# Computed binding of nanobody variants to an AsnC family transcriptional regulator

The target was an AsnC family transcriptional regulator, and the binder was a nanobody of 121 residues, with each chain numbered sequentially.

Target sequence: MIMKITTKTRYAVRALYRLASYKGGEATLKEIARREGISVKYLEHIFPALVKNGMIESSRGLKGGYKLKRKLSEISLMEIIRAVGEGVFVSECVEDNKLFDCPFENLCEAEKFWKRVRKRIEKVFESTKLEENQ
Starting nanobody, the first parent: QVQLQESGGGLVQPGGSLRLSCAASGRTEGYNYRSWFRQAPGKEREFVAVASLSGGETFYADSVQGRFTVSRDDAKNTVYLQMNSLKPEDTAVYYCAIETISDSEPYEEYWGQGTQVTVSS

The two are predicted to dock like this:
Amino acid sequence: MIMKITTKTRYAVRALYRLASYKGGEATLKEIARREGISVKYLEHIFPALVKNGMIESSRGLKGGYKLKRKLSEISLMEIIRAVGEGVFVSECVEDNKLFDCPFENLCEAEKFWKRVRKRIEKVFESTKLEENQ
Amino acid sequence: QVQLQESGGGLVQPGGSLRLSCAASGRTEGYNYRSWFRQAPGKEREFVAVASLSGGETFYADSVQGRFTVSRDDAKNTVYLQMNSLKPEDTAVYYCAIETISDSEPYEEYWGQGTQVTVSS
Repeated sequence: MIMKITTKTRYAVRALYRLASYKGGEATLKEIARREGISVKYLEHIFPALVKNGMIESSRGLKGGYKLKRKLSEISLMEIIRAVGEGVFVSECVEDNKLFDCPFENLCEAEKFWKRVRKRIEKVFESTKLEENQ
Repeated sequence: QVQLQESGGGLVQPGGSLRLSCAASGRTEGYNYRSWFRQAPGKEREFVAVASLSGGETFYADSVQGRFTVSRDDAKNTVYLQMNSLKPEDTAVYYCAIETISDSEPYEEYWGQGTQVTVSS
């Protein structure tokens, strides 16, 4: 398996789209969960990372609520991937958290190739916003 | 109206394995998620895992990813937490929870009473 978008990322994207659909970009976590069919306990697990990374903030006026801090057109897919603690994996040799010992590490031309592929994919994800400006 | 019974806890050496069970009874229609949490002495309760009964997807906390696995037996209305490669920091009371996510019913959640897991030499 060379590349994977995980459920954490998919659910974070869905939650952000849903949050944006409410007036002022603000809703309770329970309401987002209800509309998206996602566990409240799971959203409680991932939302702190979205707060830490400046995409949303806790609402002071809405108990258990969150508010978008940036427009969807300003949030990239890559930012979400990083926020939930994931990376882009294209090969075991170029994973940030290596799972096997390659005897030719640092000298392998295939490793250089896969690093280029990963960087190109990351650039696409960094330029891909959740919503286009308009 | 919903009861949860955890079982399978105990004392195990580091590197060992345990399988926890959480049997649900009562009115469980609409309760489409099952989750595991744990609480070590003097610490806040922390998320371990959640499983969707409708989609079959499971999600794990980073600290247990690759070591713990959720499975289920729908005929017995039971979920399991298989815990492998146990470490002393996994020592905690483990709780299962059930929650409903529905457009037509209010959010509800229920918790079991917990089962103790102790990882120690």

Both the complex structures and the changes in binding described here were computed; nothing was measured.

## CDR2 and CDR3 against Y42, K30 and V40

The first candidate carried V50P in CDR2 and Y107I in CDR3. Its computed binding went down by a large margin, and the parent was kept. In the parent, V50 rested against the target's Y42, while Y107 lay against the target's K30 and V40. Neither replacement was placed confidently by the model, so what became of these contacts is uncertain. Isoleucine offers bulk but neither the ring nor the hydroxyl of tyrosine, which may have mattered, though the two mutations cannot be separated.

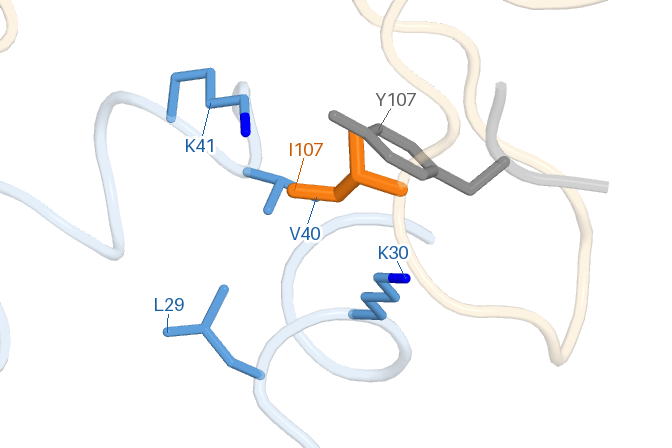
Close-up of Y107I laid onto the parent's pose, with the old side chain gray, the new one orange, and target residues L29, K30, V40 and K41 blue. Each close-up shows one of several predicted models, with close polar atoms joined by dashes; the text goes by what most predictions agree on, which may be fewer bonds.

## CDR1, CDR2 and CDR3 around R10 and the G37–S39 loop

The next candidate combined E29D in CDR1 with I101G in CDR3. It was inferior by the score, a plain loss, and the parent stayed. E29 had made no steady contact with the target. I101 had sat against the target's A33, R34, G37 and S39, a mostly nonpolar side chain contact that glycine, having no side chain, could not reproduce. That is a likely reason for the loss, but the new residues were modelled without confidence and E29D was not tested separately.

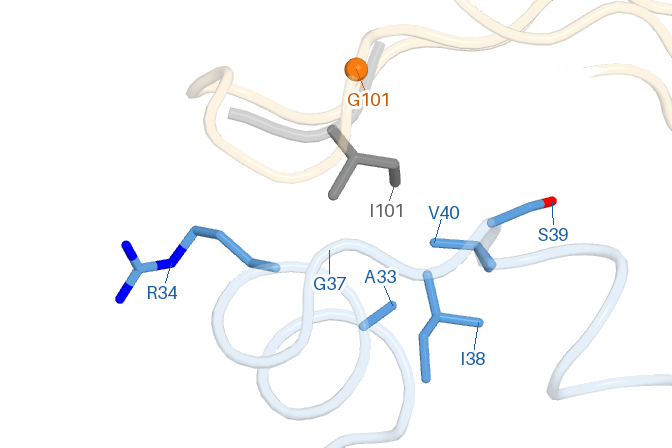
Close-up of I101G beside target residues A33, R34, G37, I38, S39 and V40.

Y33G in CDR1 and E57D in CDR2 were then tried together. The pair was predicted to be strongly damaging, and the parent did not change. Y33 had hydrogen-bonded to the backbone of the target's G37 and lain against I38 and S39. E57 had formed a salt bridge with the target's R10 and a hydrogen bond to Y11. Aspartate keeps the negative charge on a shorter side chain and glycine has no side chain at all, so lost reach is a plausible cause. The model gave no reliable placement for either new residue, and the share of each is unknown.

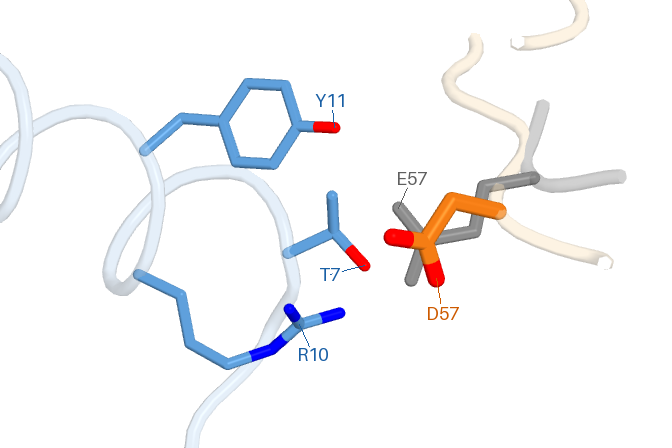
Close-up of E57D beside target residues T7, R10 and Y11.

## CDR3 and CDR2 around V40 and K41

Another candidate held two CDR3 mutations, S102Y and Y107M. The modelled interaction became much weaker, and the parent was retained. S102 had only brushed the target's R34, whereas Y107 covered K30 and V40. Methionine is nonpolar and flexible but lacks tyrosine's ring and hydroxyl, a possible reason for the drop. The much larger tyrosine at 102 could equally have contributed, and neither side chain was confidently positioned.

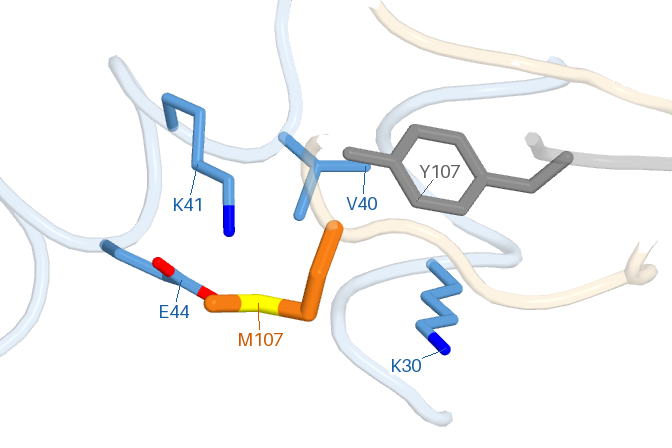
Close-up of Y107M laid onto the parent's pose, beside target residues K30, V40, K41 and E44.

V50F in CDR2 was paired with E99Q in CDR3. Computed binding fell sharply, leaving the parent in place. V50 had touched the target's Y42. E99 had done more: it hydrogen-bonded to S39 and to the backbone of V40, and lay against S39 and K41. Glutamine is nearly the same size as glutamate but neutral, so losing a negative charge beside the positively charged K41 may have hurt. The larger phenylalanine at 50 remains an alternative explanation, since the poses of both residues were uncertain.

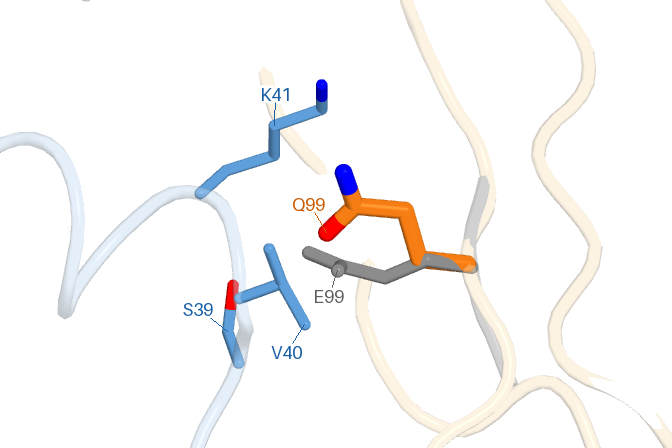
Close-up of E99Q laid onto the parent's pose, beside target residues S39, V40 and K41.

With F59V in CDR2 and Y107F in CDR3, the next candidate was far inferior by the score. The parent was unchanged. F59 had contacted the target's T7, Y11 and Y42, and Y107 had contacted K30 and V40. Y107F keeps the ring and removes only the hydroxyl, so that group may matter, although the parent's contacts showed no hydrogen bond from it. The new side chains had no dependable pose, and the effect of F59V could not be told apart.

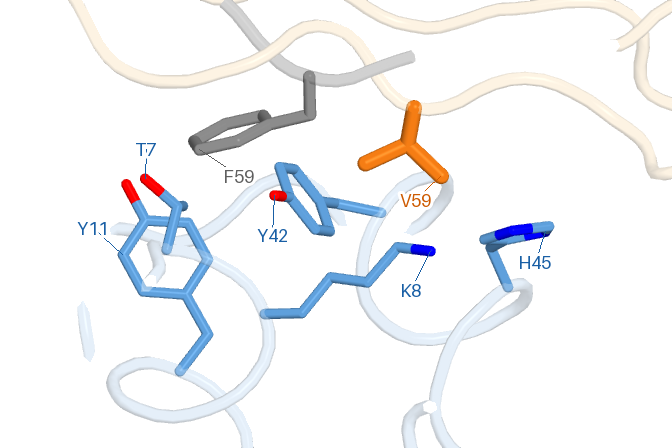
Close-up of F59V beside target residues T7, K8, Y11, Y42 and H45.

E99Q returned, this time with D103A, also in CDR3. The combination was predicted to be severely damaging, and the parent held. E99 had its bonds to the target's S39 and the V40 backbone, and D103 made salt bridges with R34 and R35. Together the mutations removed two negative charges facing a positively charged stretch of the target, which plausibly weakened the modelled attraction. With both residues poorly resolved in the model, and each change made in company, the damage cannot be assigned to one site.

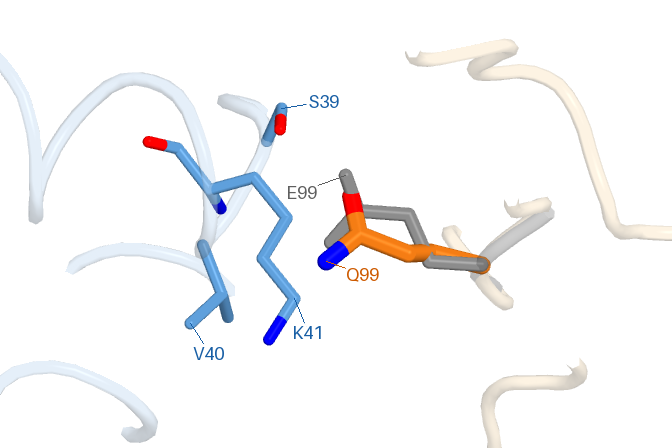
Close-up of E99Q laid onto the parent's pose, beside target residues S39, V40 and K41.

## CDR1 at the G37–S39 loop and K41

Y33F, in CDR1, was tested alone. It was superior by the score, a plain gain, and the candidate became the new parent. The hydrogen bond from Y33 to the backbone of the target's G37 was gone, but F33 kept the contacts with I38 and S39. Elsewhere, the binder's E99 gained a hydrogen bond to the backbone of K41, and I101 lost its contact with S39. The result suggests that the aromatic ring matters more here than the hydroxyl.

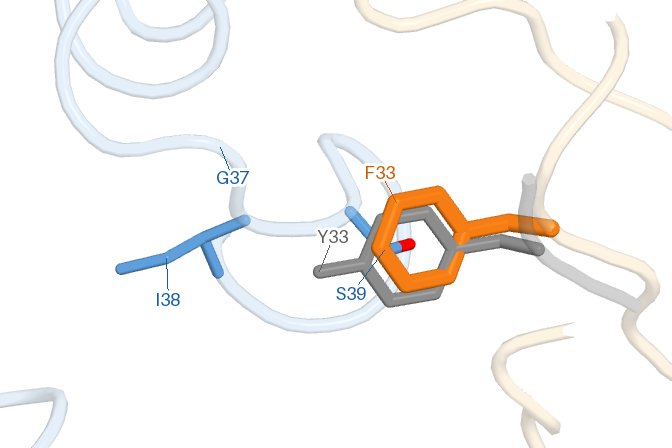
Close-up of Y33F beside target residues G37, I38 and S39.

S35G, also in CDR1, was the only mutation in the following candidate. Computed binding went down greatly, and the F33 parent was kept. S35 had made just a glancing contact with the target's K41, and the model could not settle where G35 lay. So small a contact does not explain so large a loss. The cause stays open, but the effect belongs to this mutation alone.

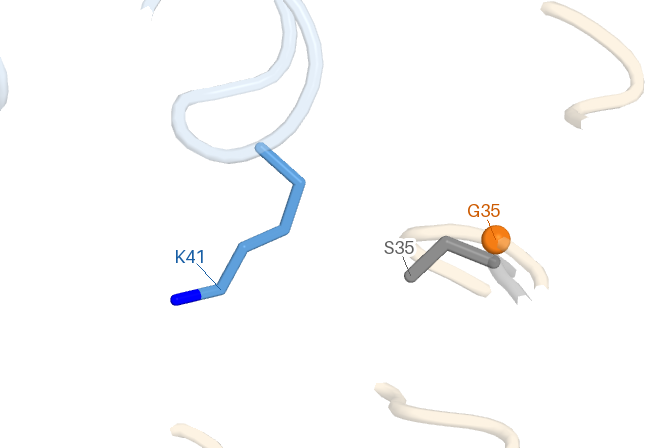
Close-up of S35G laid onto the parent's pose, beside target residue K41.

## CDR3 and neighboring loops near R34 and K41

V50G in CDR2 and S102R in CDR3 came next. The modelled interaction got much weaker, and the parent remained. G50 lost the contact that V50 had made with the target's Y42, as expected for a residue without a side chain. R102 still only grazed the target's R34, as S102 had. The lost contact at 50 is a reasonable partial explanation, but placing another positive charge near R34 was not tested separately.

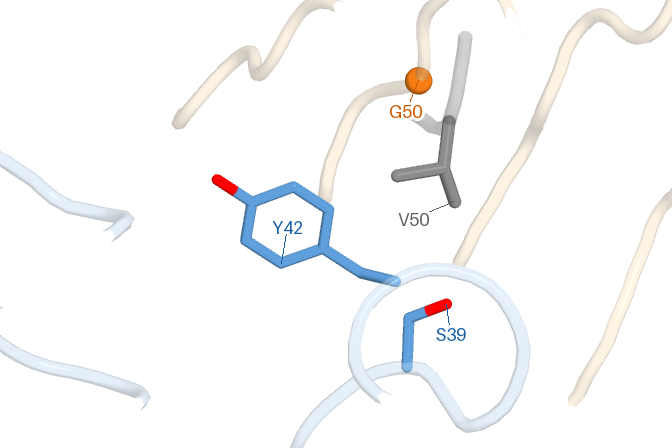
Close-up of V50G beside target residues S39 and Y42.

I101V and D103Q, both in CDR3, were introduced together. The pair was predicted to be advantageous, with a plain gain, and it was carried into the new parent. V101 kept its contacts with the target's A33 and G37 but lost the one with R34. Q103 gave up the salt bridges of D103 with R34 and R35, while the hydrogen bond from the residue's backbone to R34 survived. These changes are mostly losses, so contacts alone do not explain the improvement. They do show that a charge at 103 was dispensable in this pairing.

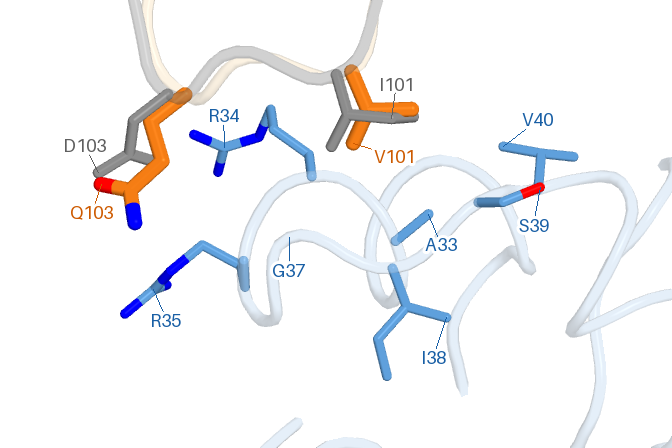
Close-up of I101V and D103Q beside target residues A33, R34, R35, G37, I38, S39 and V40.

The next candidate joined S35R in CDR1 to S102Q in CDR3. It was far inferior by the score, and the parent carried on unchanged. Both serines had made only marginal contacts, S35 with the target's K41 and S102 with R34. Arginine is large and positively charged, so crowding or repulsion near K41 may have contributed. Neither new side chain was confidently located, and S102Q could also have played a part.

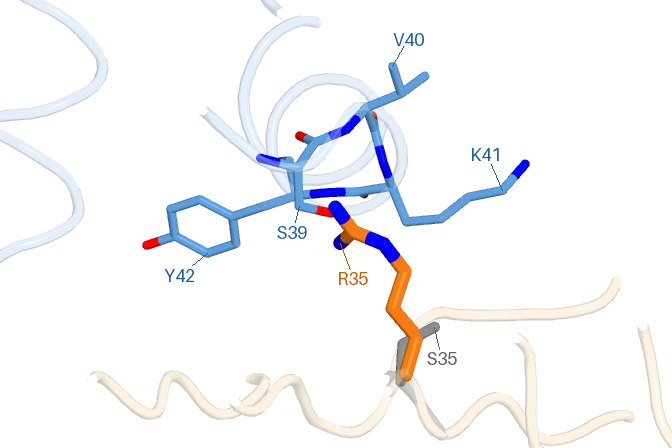
Close-up of S35R laid onto the parent's pose, beside target residues S39, V40, K41 and Y42.

## CDR2 against T7, Y11 and Y42

F59L in CDR2 was combined with Y107V in CDR3. Computed binding dropped by a large margin, and the parent stayed as it was. L59 kept all three of F59's contacts, with the target's T7, Y11 and Y42. V107 held on to V40 but lost K30. The binder's E57 exchanged its hydrogen bond to Y11 for one to T7, and Q103 gained one to the backbone of R35. E99, however, lost both its hydrogen bond to the K41 backbone and its side chain contact with K41. The weakened contacts with K30 and K41 may underlie the result, though the pair was not separated.

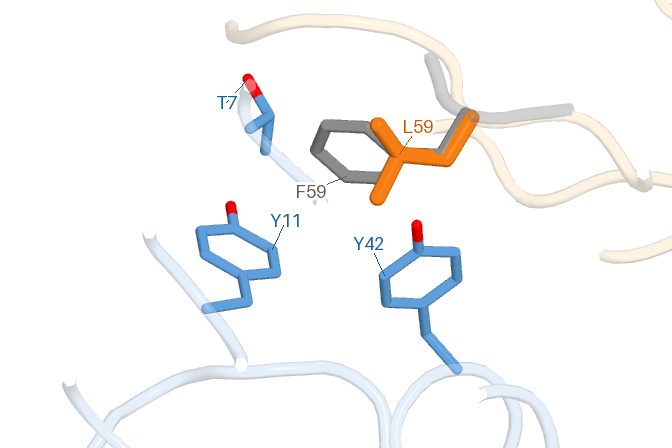
Close-up of F59L beside target residues T7, Y11 and Y42.

F59P in CDR2 and T100N in CDR3 formed another pair. The candidate was superior by the score, again a plain gain, and it became the parent. P59 kept contact with the target's T7 and Y42 but not Y11. Residue 100 made no steady contact before or after. E57 moved its hydrogen bond from Y11 to T7 and also lay against T7, and Q103 gained a hydrogen bond to the backbone of R34. These added contacts may have offset the loss at Y11, but the benefit cannot be divided between the two mutations.

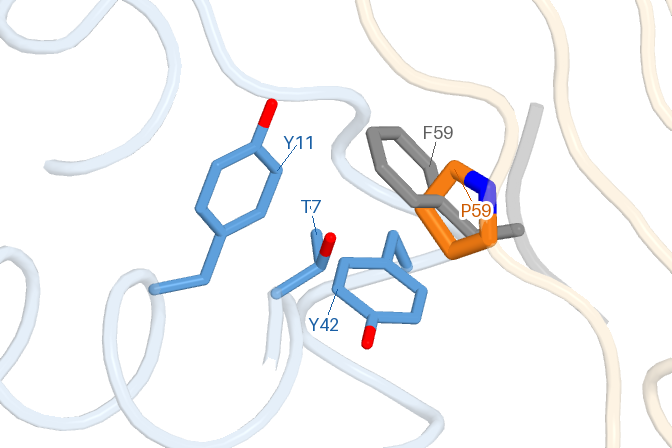
Close-up of F59P beside target residues T7, Y11 and Y42.

F33L in CDR1 and E57T in CDR2 were tried on that parent. The modelled interaction became much weaker, and the parent was kept. L33 touched the target's A33 and G37 but lost I38 and S39. T57 made no steady contact, so the salt bridge with R10 and the contacts with T7 vanished; uncharged threonine cannot replace that salt bridge. The whole pose also shifted. Y31 gained contacts with R34 and P59 gained Y11, but P59 lost T7, F47 lost H45 and V50 lost Y42. Which mutation set off the shift is unresolved.

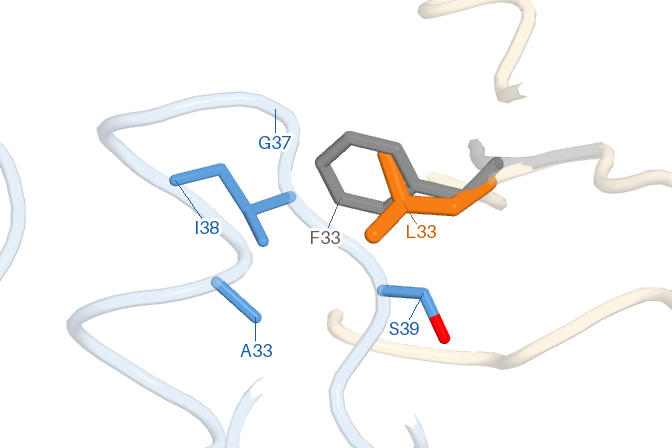
Close-up of F33L, with the parent binder laid onto the new pose, beside target residues A33, G37, I38 and S39.

## The final complex

The best design overall was therefore the parent carrying Y33F, F59P, T100N, I101V and D103Q. Its predicted binding was far better than that of the starting nanobody, and its interface was modelled with confidence.

Final nanobody: QVQLQESGGGLVQPGGSLRLSCAASGRTEGYNFRSWFRQAPGKEREFVAVASLSGGETPYADSVQGRFTVSRDDAKNTVYLQMNSLKPEDTAVYYCAIENVSQSEPYEEYWGQGTQVTVSS

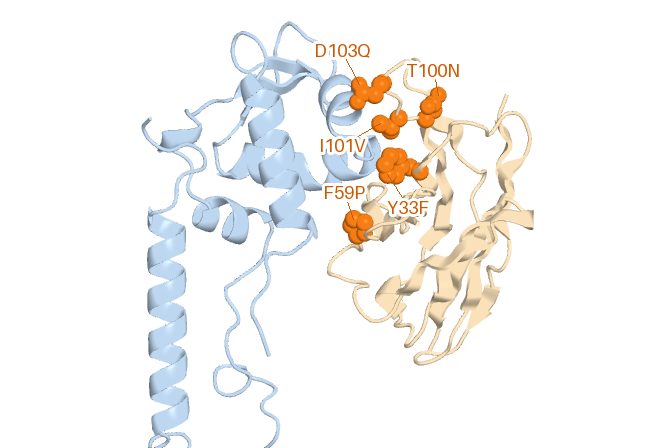
The whole final complex, with the target pale blue, the binder pale orange, and the side chains that differ from the start shown as orange spheres.

## What this target wants from a binder

The predictions favor an aromatic, nonpolar side chain at binder position 33, against the target's G37–S39 loop. Phenylalanine improved on tyrosine when tested alone, while glycine and leucine appeared only in losing pairs.

They also favor negative charge facing the target's basic residues. E57 meets R10, and E99 sits beside K41 while bonding to S39 and the backbone of V40. Every replacement at these two positions lost, though always with a partner mutation. Charge is not needed everywhere: neutral, polar glutamine served at 103, whereas alanine there fell in a pair with E99Q.

At 101, a branched nonpolar side chain suits the area around A33; valine succeeded alongside D103Q, and glycine did worse alongside E29D. At 59, proline was favored together with T100N, while valine and leucine failed only in company with changes at Y107. Y107 itself looks worth keeping, since isoleucine, methionine, phenylalanine and valine all accompanied large losses. V50 deserves similar caution against Y42, with proline, phenylalanine and glycine all in losing pairs.

The clearest warning concerns S35, where glycine alone was strongly unfavorable despite the slight contact there. S102 is best left small on present evidence, which is confounded. The salt bridges of D62 with K8 and of E109 with K41, and the contacts of F37, F47 and W111, were never mutated, so keeping them is prudent but untested.